The target was the cupin type-2 domain-containing protein of Acetobacter pasteurianus.

Target sequence: MVRFSHVDPLELSLGRKVLSCLPTQGAIEIQHDSPDKMHNWHQHTTDETLIIVSGSLTFKWEGNERLCHPGDIVHLPKNIKHTSSAGSDGAVYLIAFQVLDNI

Starting nanobody, numbered sequentially along the chain: QVQLQESGGGLVQAGGSLRLSCAASGSTFRIFYAGWYRQAPGKEREQVAGIFFDGRAAYADSVKGRFTISRDNDTVYLQMNSLKPEDTAVYYCAALPFLGKNKSVLYPYWGQGTQVTVSS

This is the structural model for those sequences.
């Protein structure tokens, strides 16, 4: 199921999360969504972890909705249909293409 | 291939200042997130400062008010003021560049380290 966690974006913890993803990932991506950018409904064949660094991102899945802010972390299992949209200030976030267990 | 190299370390008296630099070489390199870390003999490595692409910085409590991290596109700096003997350590920089789709970095890029020694 989709899970959410949070680290304080004004402390070293956010940058630590960003860096700690790298040693255990196969691939990562840094997304920069312009204001109000929408990603239509889709799904992936791999697990994903999203780390919100700046701006905001509204994430919707299975009738649920969550507004995410810097420091929020989205744990997205494979094969879950979802959509997202950036807020009025856009969004910058890291995507790791695997589930990050305890980091 | 990106390589990071620290410079600016050395011996300084307590109360003094040093400015560390960490430069990337090789291809174009835009920093998404970078940090400064230190490791004293017999201690674990600790992060003392970090900075994001938009200039947002954070610090360990032990250095707040004394250290300032800053950056440009491919260089990270650490201004260290009011140095104390307990700041003696090897200082390392690490950086994560902006990455496009399907690119991967198994580890952040690390520098080799520069020695900072603060005498009383």
């Amino acid at each position: 199921m989709v899970r959410f966690s949070h680290v304080d974006p004004l402390e070293l913890s956010l940058g630590r999360k960003v860096l700690s993803c790298l040693p255990t990932q196969g691939a990562i991506e840094i997304q920069h969504d312009s204001p109000d950018k929408m990603h239509n409904w889709h799904q992936h064949t791999t697990d994903e972890t999203l780390i919100i660094v700046s701006g905001s991102l509204t994430f919707k899945w299975e009738g649920n909705e969550r507004l995410c802010h810097p420091g929020d972390i989205v744990h997205l299992p494979k094969n879950i249909k979802h959509t997202s949209s950036a807020g009025s200030d856009g969004a910058v976030y890291l995507i790791a293409f695997q589930v990050l267990d305890n980091i | 291939q990106v390589q990071l190299q620290e410079s600016g370390g050395g011996l300084v008296q307590a109360g003094g200042s040093l400015r560390l630099s960490c430069a990337a070489s090789g291809s174009t390199f835009r920093i998404f997130y970078a940090g400064w870390y230190r490791q004293a003999p017999g201690k674990e490595r600790e992060q003392v400062a970090g900075i994001f692409f938009d200039g947002r910085a954070a610090y360990a409590d032990s250095v707040k008010g004394r250290f300032t991290i800053s950056r440009d596109n491919d260089t990270v700096y650490l201004q260290m003021n009011s140095l104390k003997p307990e700041d003696t350590a090897v200082y390392y920089c690490a950086a994560l560049p902006f990455l496009g789709k399907n690119k991967s970095v198994l580890y952040p890029y690390w520098g080799q380290g520069t020695q900072v020694t603060v005498s009383s």

All structures and binding effects described here were computed, and none was measured.

The first variant changed the nanobody's Tyr33 to Phe, Leu99 to Ala and Ser104 to His. Tyr33 had rested on target Gly15 and Leu19, Leu99 had contacted Ile28 and formed a backbone hydrogen bond with Ile30, and Ser104 had hydrogen-bonded to the Gly26 backbone. The variant was strongly disfavored by the calculation. No reliable binding geometry emerged, leaving the cause unresolved.

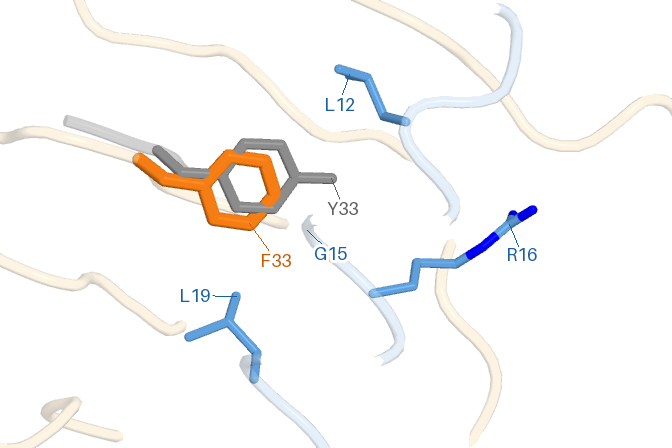
Tyr33 to Phe near Leu12, Gly15, Arg16 and Leu19, with the old side chain gray, the new one orange and target residues blue. Only one of the repeated predictions is pictured each time, with dashes for its possible hydrogen bonds; the description keeps to bonds found in a majority of the models.

The starting design next received Ala58 to Phe, Tyr107 to Arg and Pro108 to Arg. Ala58 had lain against target Glu11 and Leu12, Tyr107 had grazed Leu22, and Pro108 had contacted Leu19 and Leu22. Predicted affinity decreased sharply. The nanobody could not be placed with confidence; crowding at position 58 or new charge beside the leucines may have contributed.

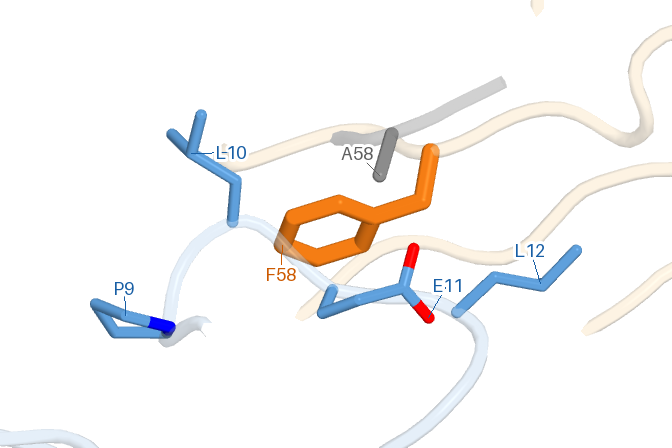
Ala58 to Phe beside target Pro9, Leu10, Glu11 and Leu12.

Phe32 to Ile, Arg56 to Leu and Pro108 to Glu were tested together. Phe32 in CDR1 had covered target Val18, Ile30, Val53 and Val92, while Arg56 in CDR2 had hydrogen-bonded to the Val53 backbone. This variant was predicted to bind more weakly. Ile32 reached only target Ile30 and Leu94, Leu56 could not supply the hydrogen bond, and Glu108 kept Leu19 but lost Leu22. Poorer coverage of the hydrophobic surface plausibly played a part.

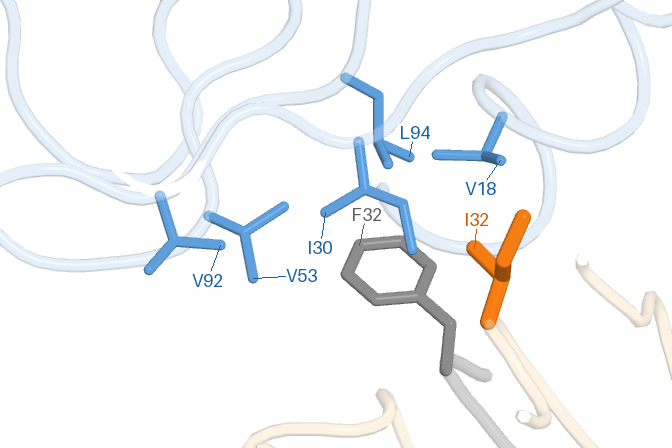
Phe32 to Ile among target Val18, Ile30, Val53, Val92 and Leu94.

Another variant paired Phe52 to Leu with Lys101 to Gly. Phe52 had nestled among target Leu14, Gly15, Val18 and Val53, and Lys101 had lain along Glu29. The pair was predicted to destabilize the complex greatly. The pose was uncertain, but leucine may have filled the space between helix and strand less well, and glycine may have loosened CDR3.

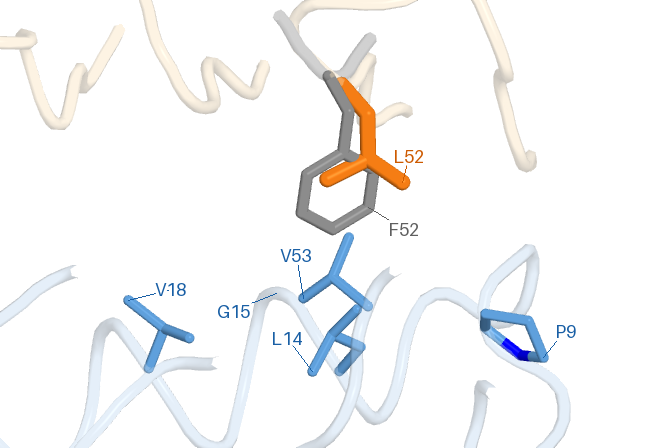
Phe52 to Leu near target Leu14, Gly15, Val18 and Val53.

Phe53 to Asp and Ala58 to Gln altered CDR2 where it met target Val92 and the Glu11–Leu12 segment, respectively. The result was far inferior by the score, with no dependable pose. A carboxylate would be a poor partner for valine, and glutamine needs more room than alanine, so either could have been responsible.

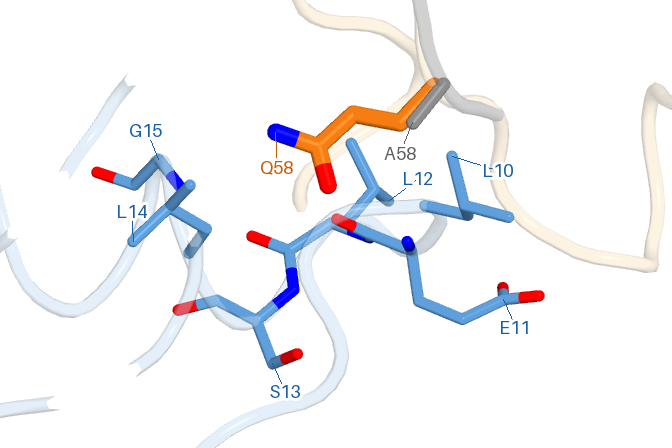
Ala58 to Gln, overlaid on the earlier design's pose, beside target Leu10 through Gly15.

Tyr33 to Phe returned with Arg56 to Asp and Leu106 to Ile. Leu106 had only brushed target Leu22, Pro23 and Gln25, whereas the other two had engaged the helix and the Val53 backbone. Binding was predicted to be much weaker, and the geometry was unresolved. Aspartate could not donate arginine's hydrogen bond, although loss of the tyrosine hydroxyl, shared with the first variant, might also have mattered.

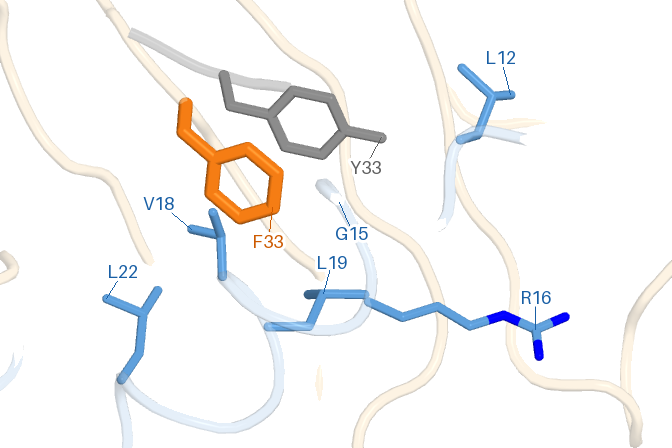
Tyr33 to Phe near target Gly15, Arg16, Val18 and Leu19.

The next variant combined Phe53 to Trp, Ser104 to Arg and Pro108 to Asn, at positions that had touched target Val92, the Gly26 backbone, and Leu19 and Leu22, respectively. It was predicted to bind more tightly and became the running best, carrying all three substitutions forward. Trp53 spread across target Val53, Ser54 and Val92. Arg104 formed a salt bridge with target Glu29 and contacted Ala27 and Phe97. Asn108 kept both leucine contacts while adding a hydrogen bond to the Leu19 backbone. Broader aromatic coverage and new polar pairings probably helped, though their shares could not be separated.

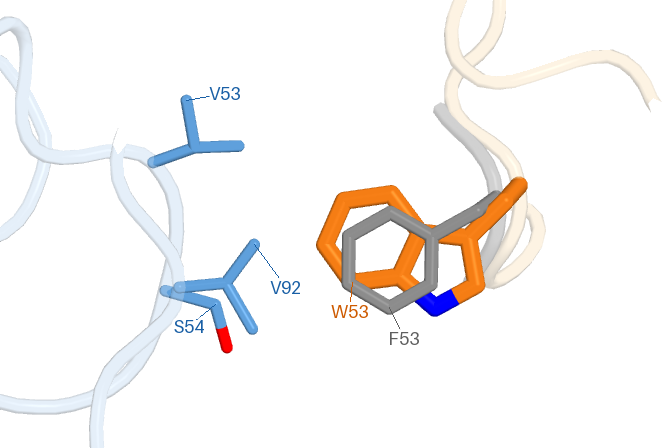
Phe53 to Trp beside target Val53, Ser54 and Val92.

Ala94 to His, Leu99 to Thr and Lys101 to Asn were introduced into the new running best. Nanobody Ala94 had lightly touched target Leu19; the other two by then had no persistent target contact. Predicted affinity decreased. His94 settled against Leu19, but nanobody Phe32 lost target Val18 and Val92, and Phe52 also lost Val18, suggesting that the aromatic residues had been unseated.

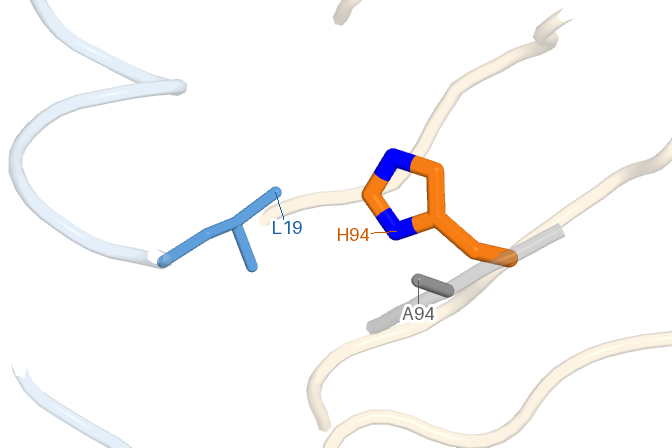
Ala94 to His next to target Leu19.

Ala58 to Tyr and Arg104 to Leu replaced the small residue against target Glu11 and Leu12 and the salt-bridge partner of Glu29. The calculation disfavored this variant by a wide margin and yielded no trustworthy pose. Excess bulk at position 58 and loss of the charge pair were both plausible causes.

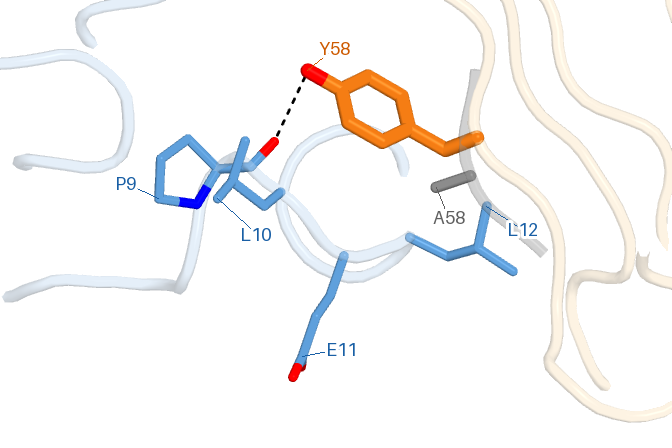
Ala58 to Tyr beside target Pro9, Leu10, Glu11 and Leu12.

Gly50 to Trp, at a position just within reach of target Leu12, was combined with Arg104 to Val, opposite Glu29. The variant was predicted to bind far more weakly and had no well-defined placement. An indole may not have fitted where there had been no side chain, and valine could not pair with glutamate.

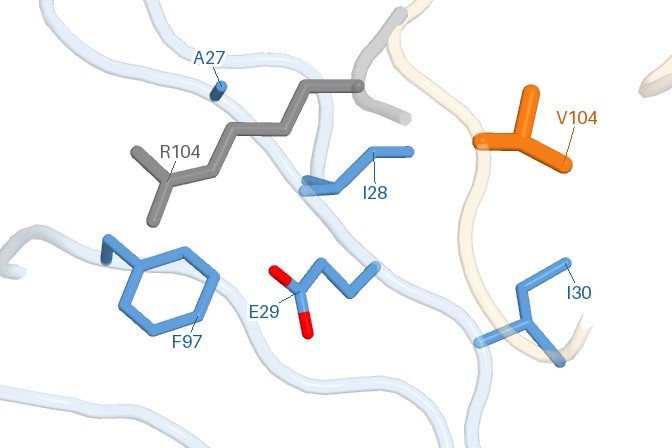
Arg104 to Val, overlaid on the earlier design's pose, near target Ala27, Ile28, Glu29, Ile30 and Phe97.

Arg56 to Asn, Leu99 to Ser and Asn108 to Tyr followed. Arg56 and Asn108 had hydrogen-bonded to the backbones of target Val53 and Leu19, while Leu99 had lacked a stable partner. The variant was inferior by the score. Asn56 disengaged, and Tyr108 contacted Leu19 and Leu22 without the hydrogen bond. A new bond from Ser99 to the target Ile30 backbone apparently did not compensate.

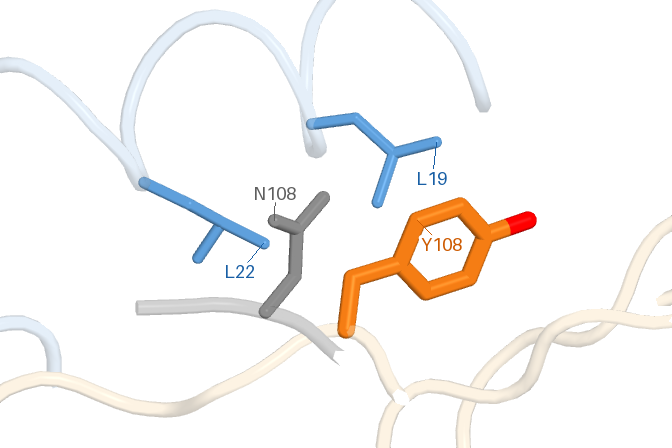
Asn108 to Tyr beside target Leu19 and Leu22.

Ala58 to Thr, facing target Glu11 and Leu12, was paired with Pro97 to Leu, at a CDR3 position that had skimmed Ile30. Predicted affinity decreased greatly. The nanobody shifted: Thr58 retained only Glu11, Leu97 found no lasting contact, and Phe32 left target Val18, Val53 and Val92. CDR3 gained backbone hydrogen bonds to target Ile28 and Ile30, but these seemed unable to offset the lost hydrophobic contacts.

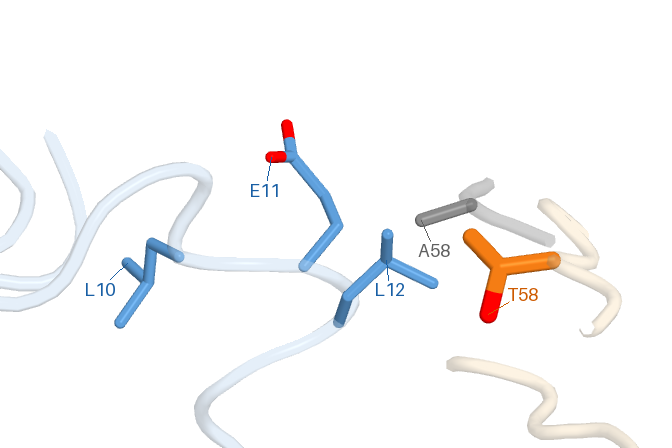
Ala58 to Thr beside target Leu10, Glu11 and Leu12.

Arg56 to Ser and Asn108 to Leu again replaced the residues bonded to the backbones of target Val53 and Leu19. A large destabilization of the complex was predicted, and no credible pose was obtained. Serine was probably too short to stand in for arginine, and leucine's side chain cannot form hydrogen bonds.

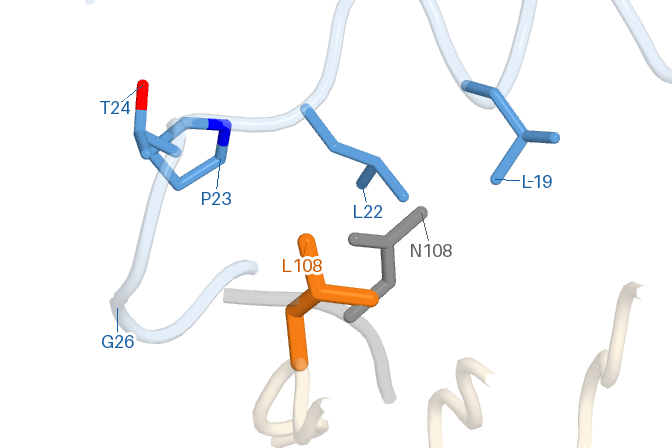
Asn108 to Leu near target Leu19, Leu22, Pro23, Thr24 and Gly26.

Pro97 to Gly and Phe98 to Val changed adjacent CDR3 residues, the former marginally touching target Ile30 and the latter resting on target His32. The variant was heavily disfavored by the calculation. Neither new residue held a target contact; nanobody Phe32 and Phe52 lost Val18, and framework Tyr37 lost Leu19. A more flexible, less bulky loop may have changed how the whole nanobody sat.

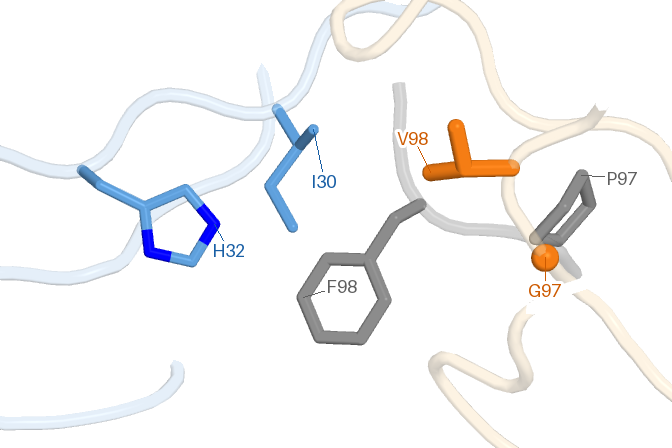
Pro97 to Gly and Phe98 to Val near target Ile30 and His32.

Arg56 to Ile, Arg104 to Val and Val105 to Pro came next. The arginines had engaged target Val53 and Glu29, and Val105 had loosely adjoined Leu22, Ala27 and Ile28. Much weaker binding was predicted, with the pose left undetermined. The likely liabilities were the loss of both arginines' polar interactions and proline's restriction of the loop backbone.

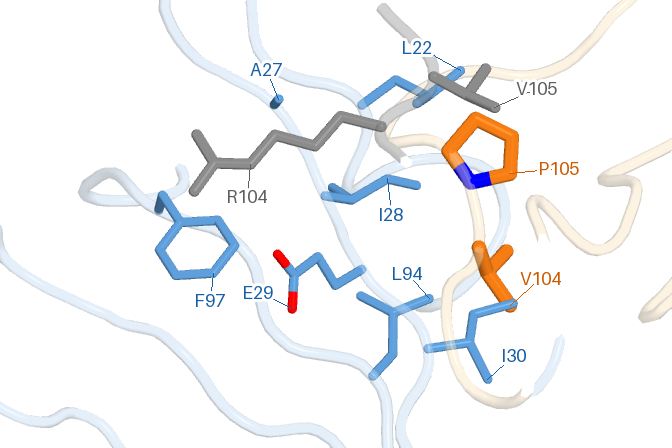
Arg104 to Val and Val105 to Pro, overlaid on the earlier design's pose, near target Leu22, Ala27 through Ile30, Leu94 and Phe97.

Leu99 to Phe and Gly100 to Arg altered two CDR3 residues without persistent target contacts. Predicted affinity increased, and the running best now carried both substitutions. Neither new residue engaged the target steadily. Instead, nanobody Lys103 gained a backbone hydrogen bond with target Ile30, Val105 came against Ile30, and Phe32 reached target Leu94, while Arg104 left target Phe97. The benefit was presumably indirect, through a loop shape better matched to the target's strand.

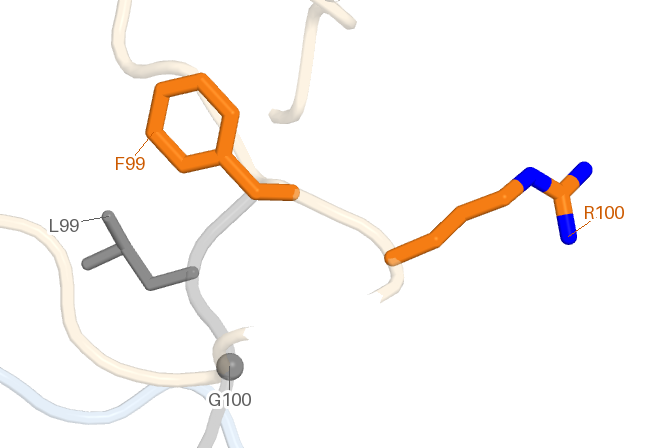
Leu99 to Phe and Gly100 to Arg, with the old binder overlaid on the new pose and no target residue close enough to be drawn.

That design then received Arg56 to Phe and Lys103 to Gln. Arg56 had bonded to the target Val53 backbone, and Lys103 had paired with the Ile30 backbone and lain against Gln31. The variant was markedly inferior by the score. Phe56 contacted target Leu10 instead, and Gln103 only grazed Ile28. Since glutamine can make the same backbone bond as lysine, its loss suggested that the loop had moved.

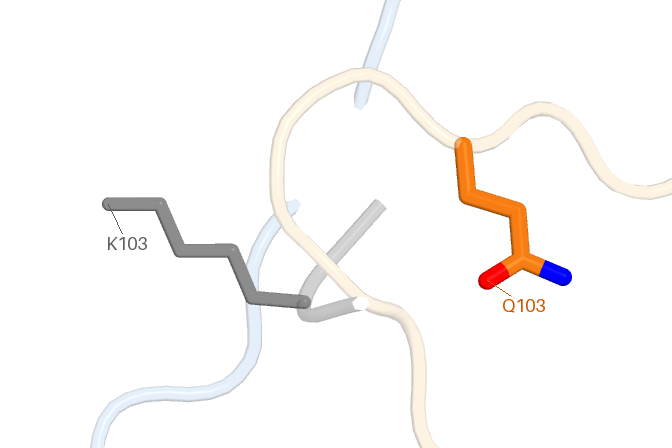
Lys103 to Gln, with the old binder overlaid on the new pose and no target residue close enough to be drawn.

Phe32 to Asp, Tyr33 to Asn and Leu96 to Tyr were made together. Phe32 had spanned target Val18, Ile30, Val53, Val92 and Leu94; Tyr33 had covered Gly15, Val18 and Leu19; and Leu96 had touched Leu22 and Ile28. The variant was predicted to destabilize the complex severely and could not be positioned reliably. Small polar residues probably suited this hydrophobic surface poorly, and Tyr96 may have added crowding.

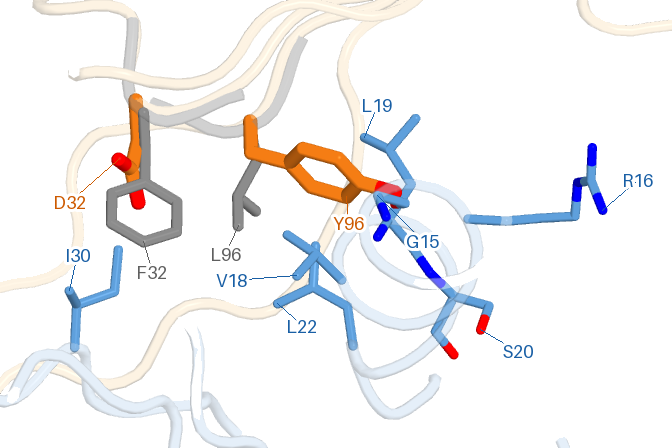
Leu96 to Tyr and Phe32 to Asp, overlaid on the earlier design's pose, near target Val18, Leu19, Leu22 and Ile30.

Tyr107 to Lys and Asn108 to Tyr replaced a residue at the fringe of target Leu22 and the one hydrogen-bonded to the Leu19 backbone. The variant was predicted to bind more weakly. Lys107 made no stable contact, and Tyr108 touched Leu19 without the bond. Nanobody Phe32 and Tyr33 also lost target Val18, so the disturbance appeared to extend into CDR1.

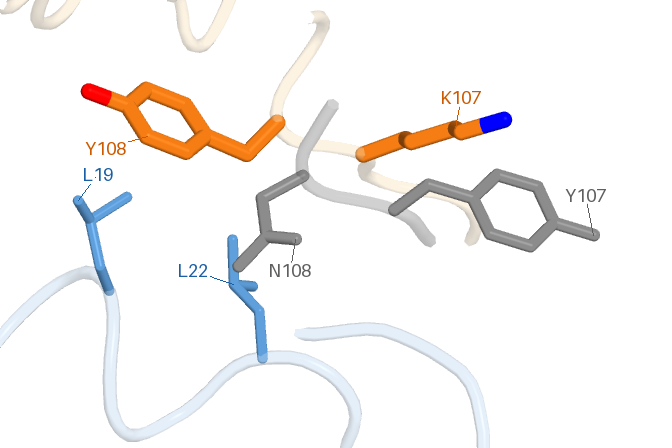
Asn108 to Tyr and Tyr107 to Lys near target Leu19 and Leu22.

The best design overall carried Phe53 to Trp, Leu99 to Phe, Gly100 to Arg, Ser104 to Arg and Pro108 to Asn. It was predicted to bind far more tightly than the starting nanobody, and its interface was modelled with confidence.

Final sequence: QVQLQESGGGLVQAGGSLRLSCAASGSTFRIFYAGWYRQAPGKEREQVAGIFWDGRAAYADSVKGRFTISRDNDTVYLQMNSLKPEDTAVYYCAALPFFRKNKRVLYNYWGQGTQVTVSS

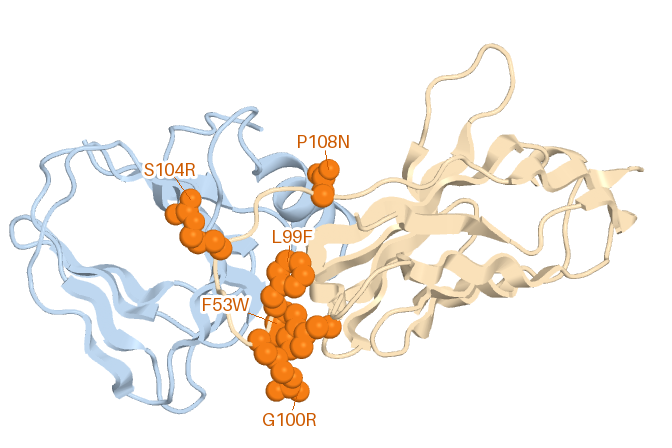
The final complex, with the target pale blue, the binder pale orange and side chains that differ from the start shown as orange spheres.

The predictions favored a binder that covered the target's hydrophobic helix and adjoining strands with aromatic side chains. Nanobody Phe32, Tyr33, Phe52 and Trp53 formed this core over target Leu14, Gly15, Val18, Leu19, Ile30, Val53, Val92 and Leu94. Around it, the preferred design kept a small Ala58 against target Glu11 and Leu12, a salt bridge from framework Lys64 to Glu11, and hydrogen bonds from Arg56 and Asn108 to the backbones of target Val53 and Leu19.

In CDR3, the calculations favored hydrophobic Leu96 against target Leu22 and Ile28, and a loop shape that let Lys103 and Val105 pair with the backbones of target Ile30 and Ile28. Arg104 was also retained, although its salt bridge with target Glu29 was not among the final design's steady contacts.

The disfavored variants argued against shrinking the core aromatics or making them polar, enlarging Ala58, or replacing Arg56, Pro97 or Asn108. New peripheral contacts did not make up for losing the core's hold on target Val18. Because every variant combined substitutions, these preferences remained inferences from recurring patterns rather than isolated effects.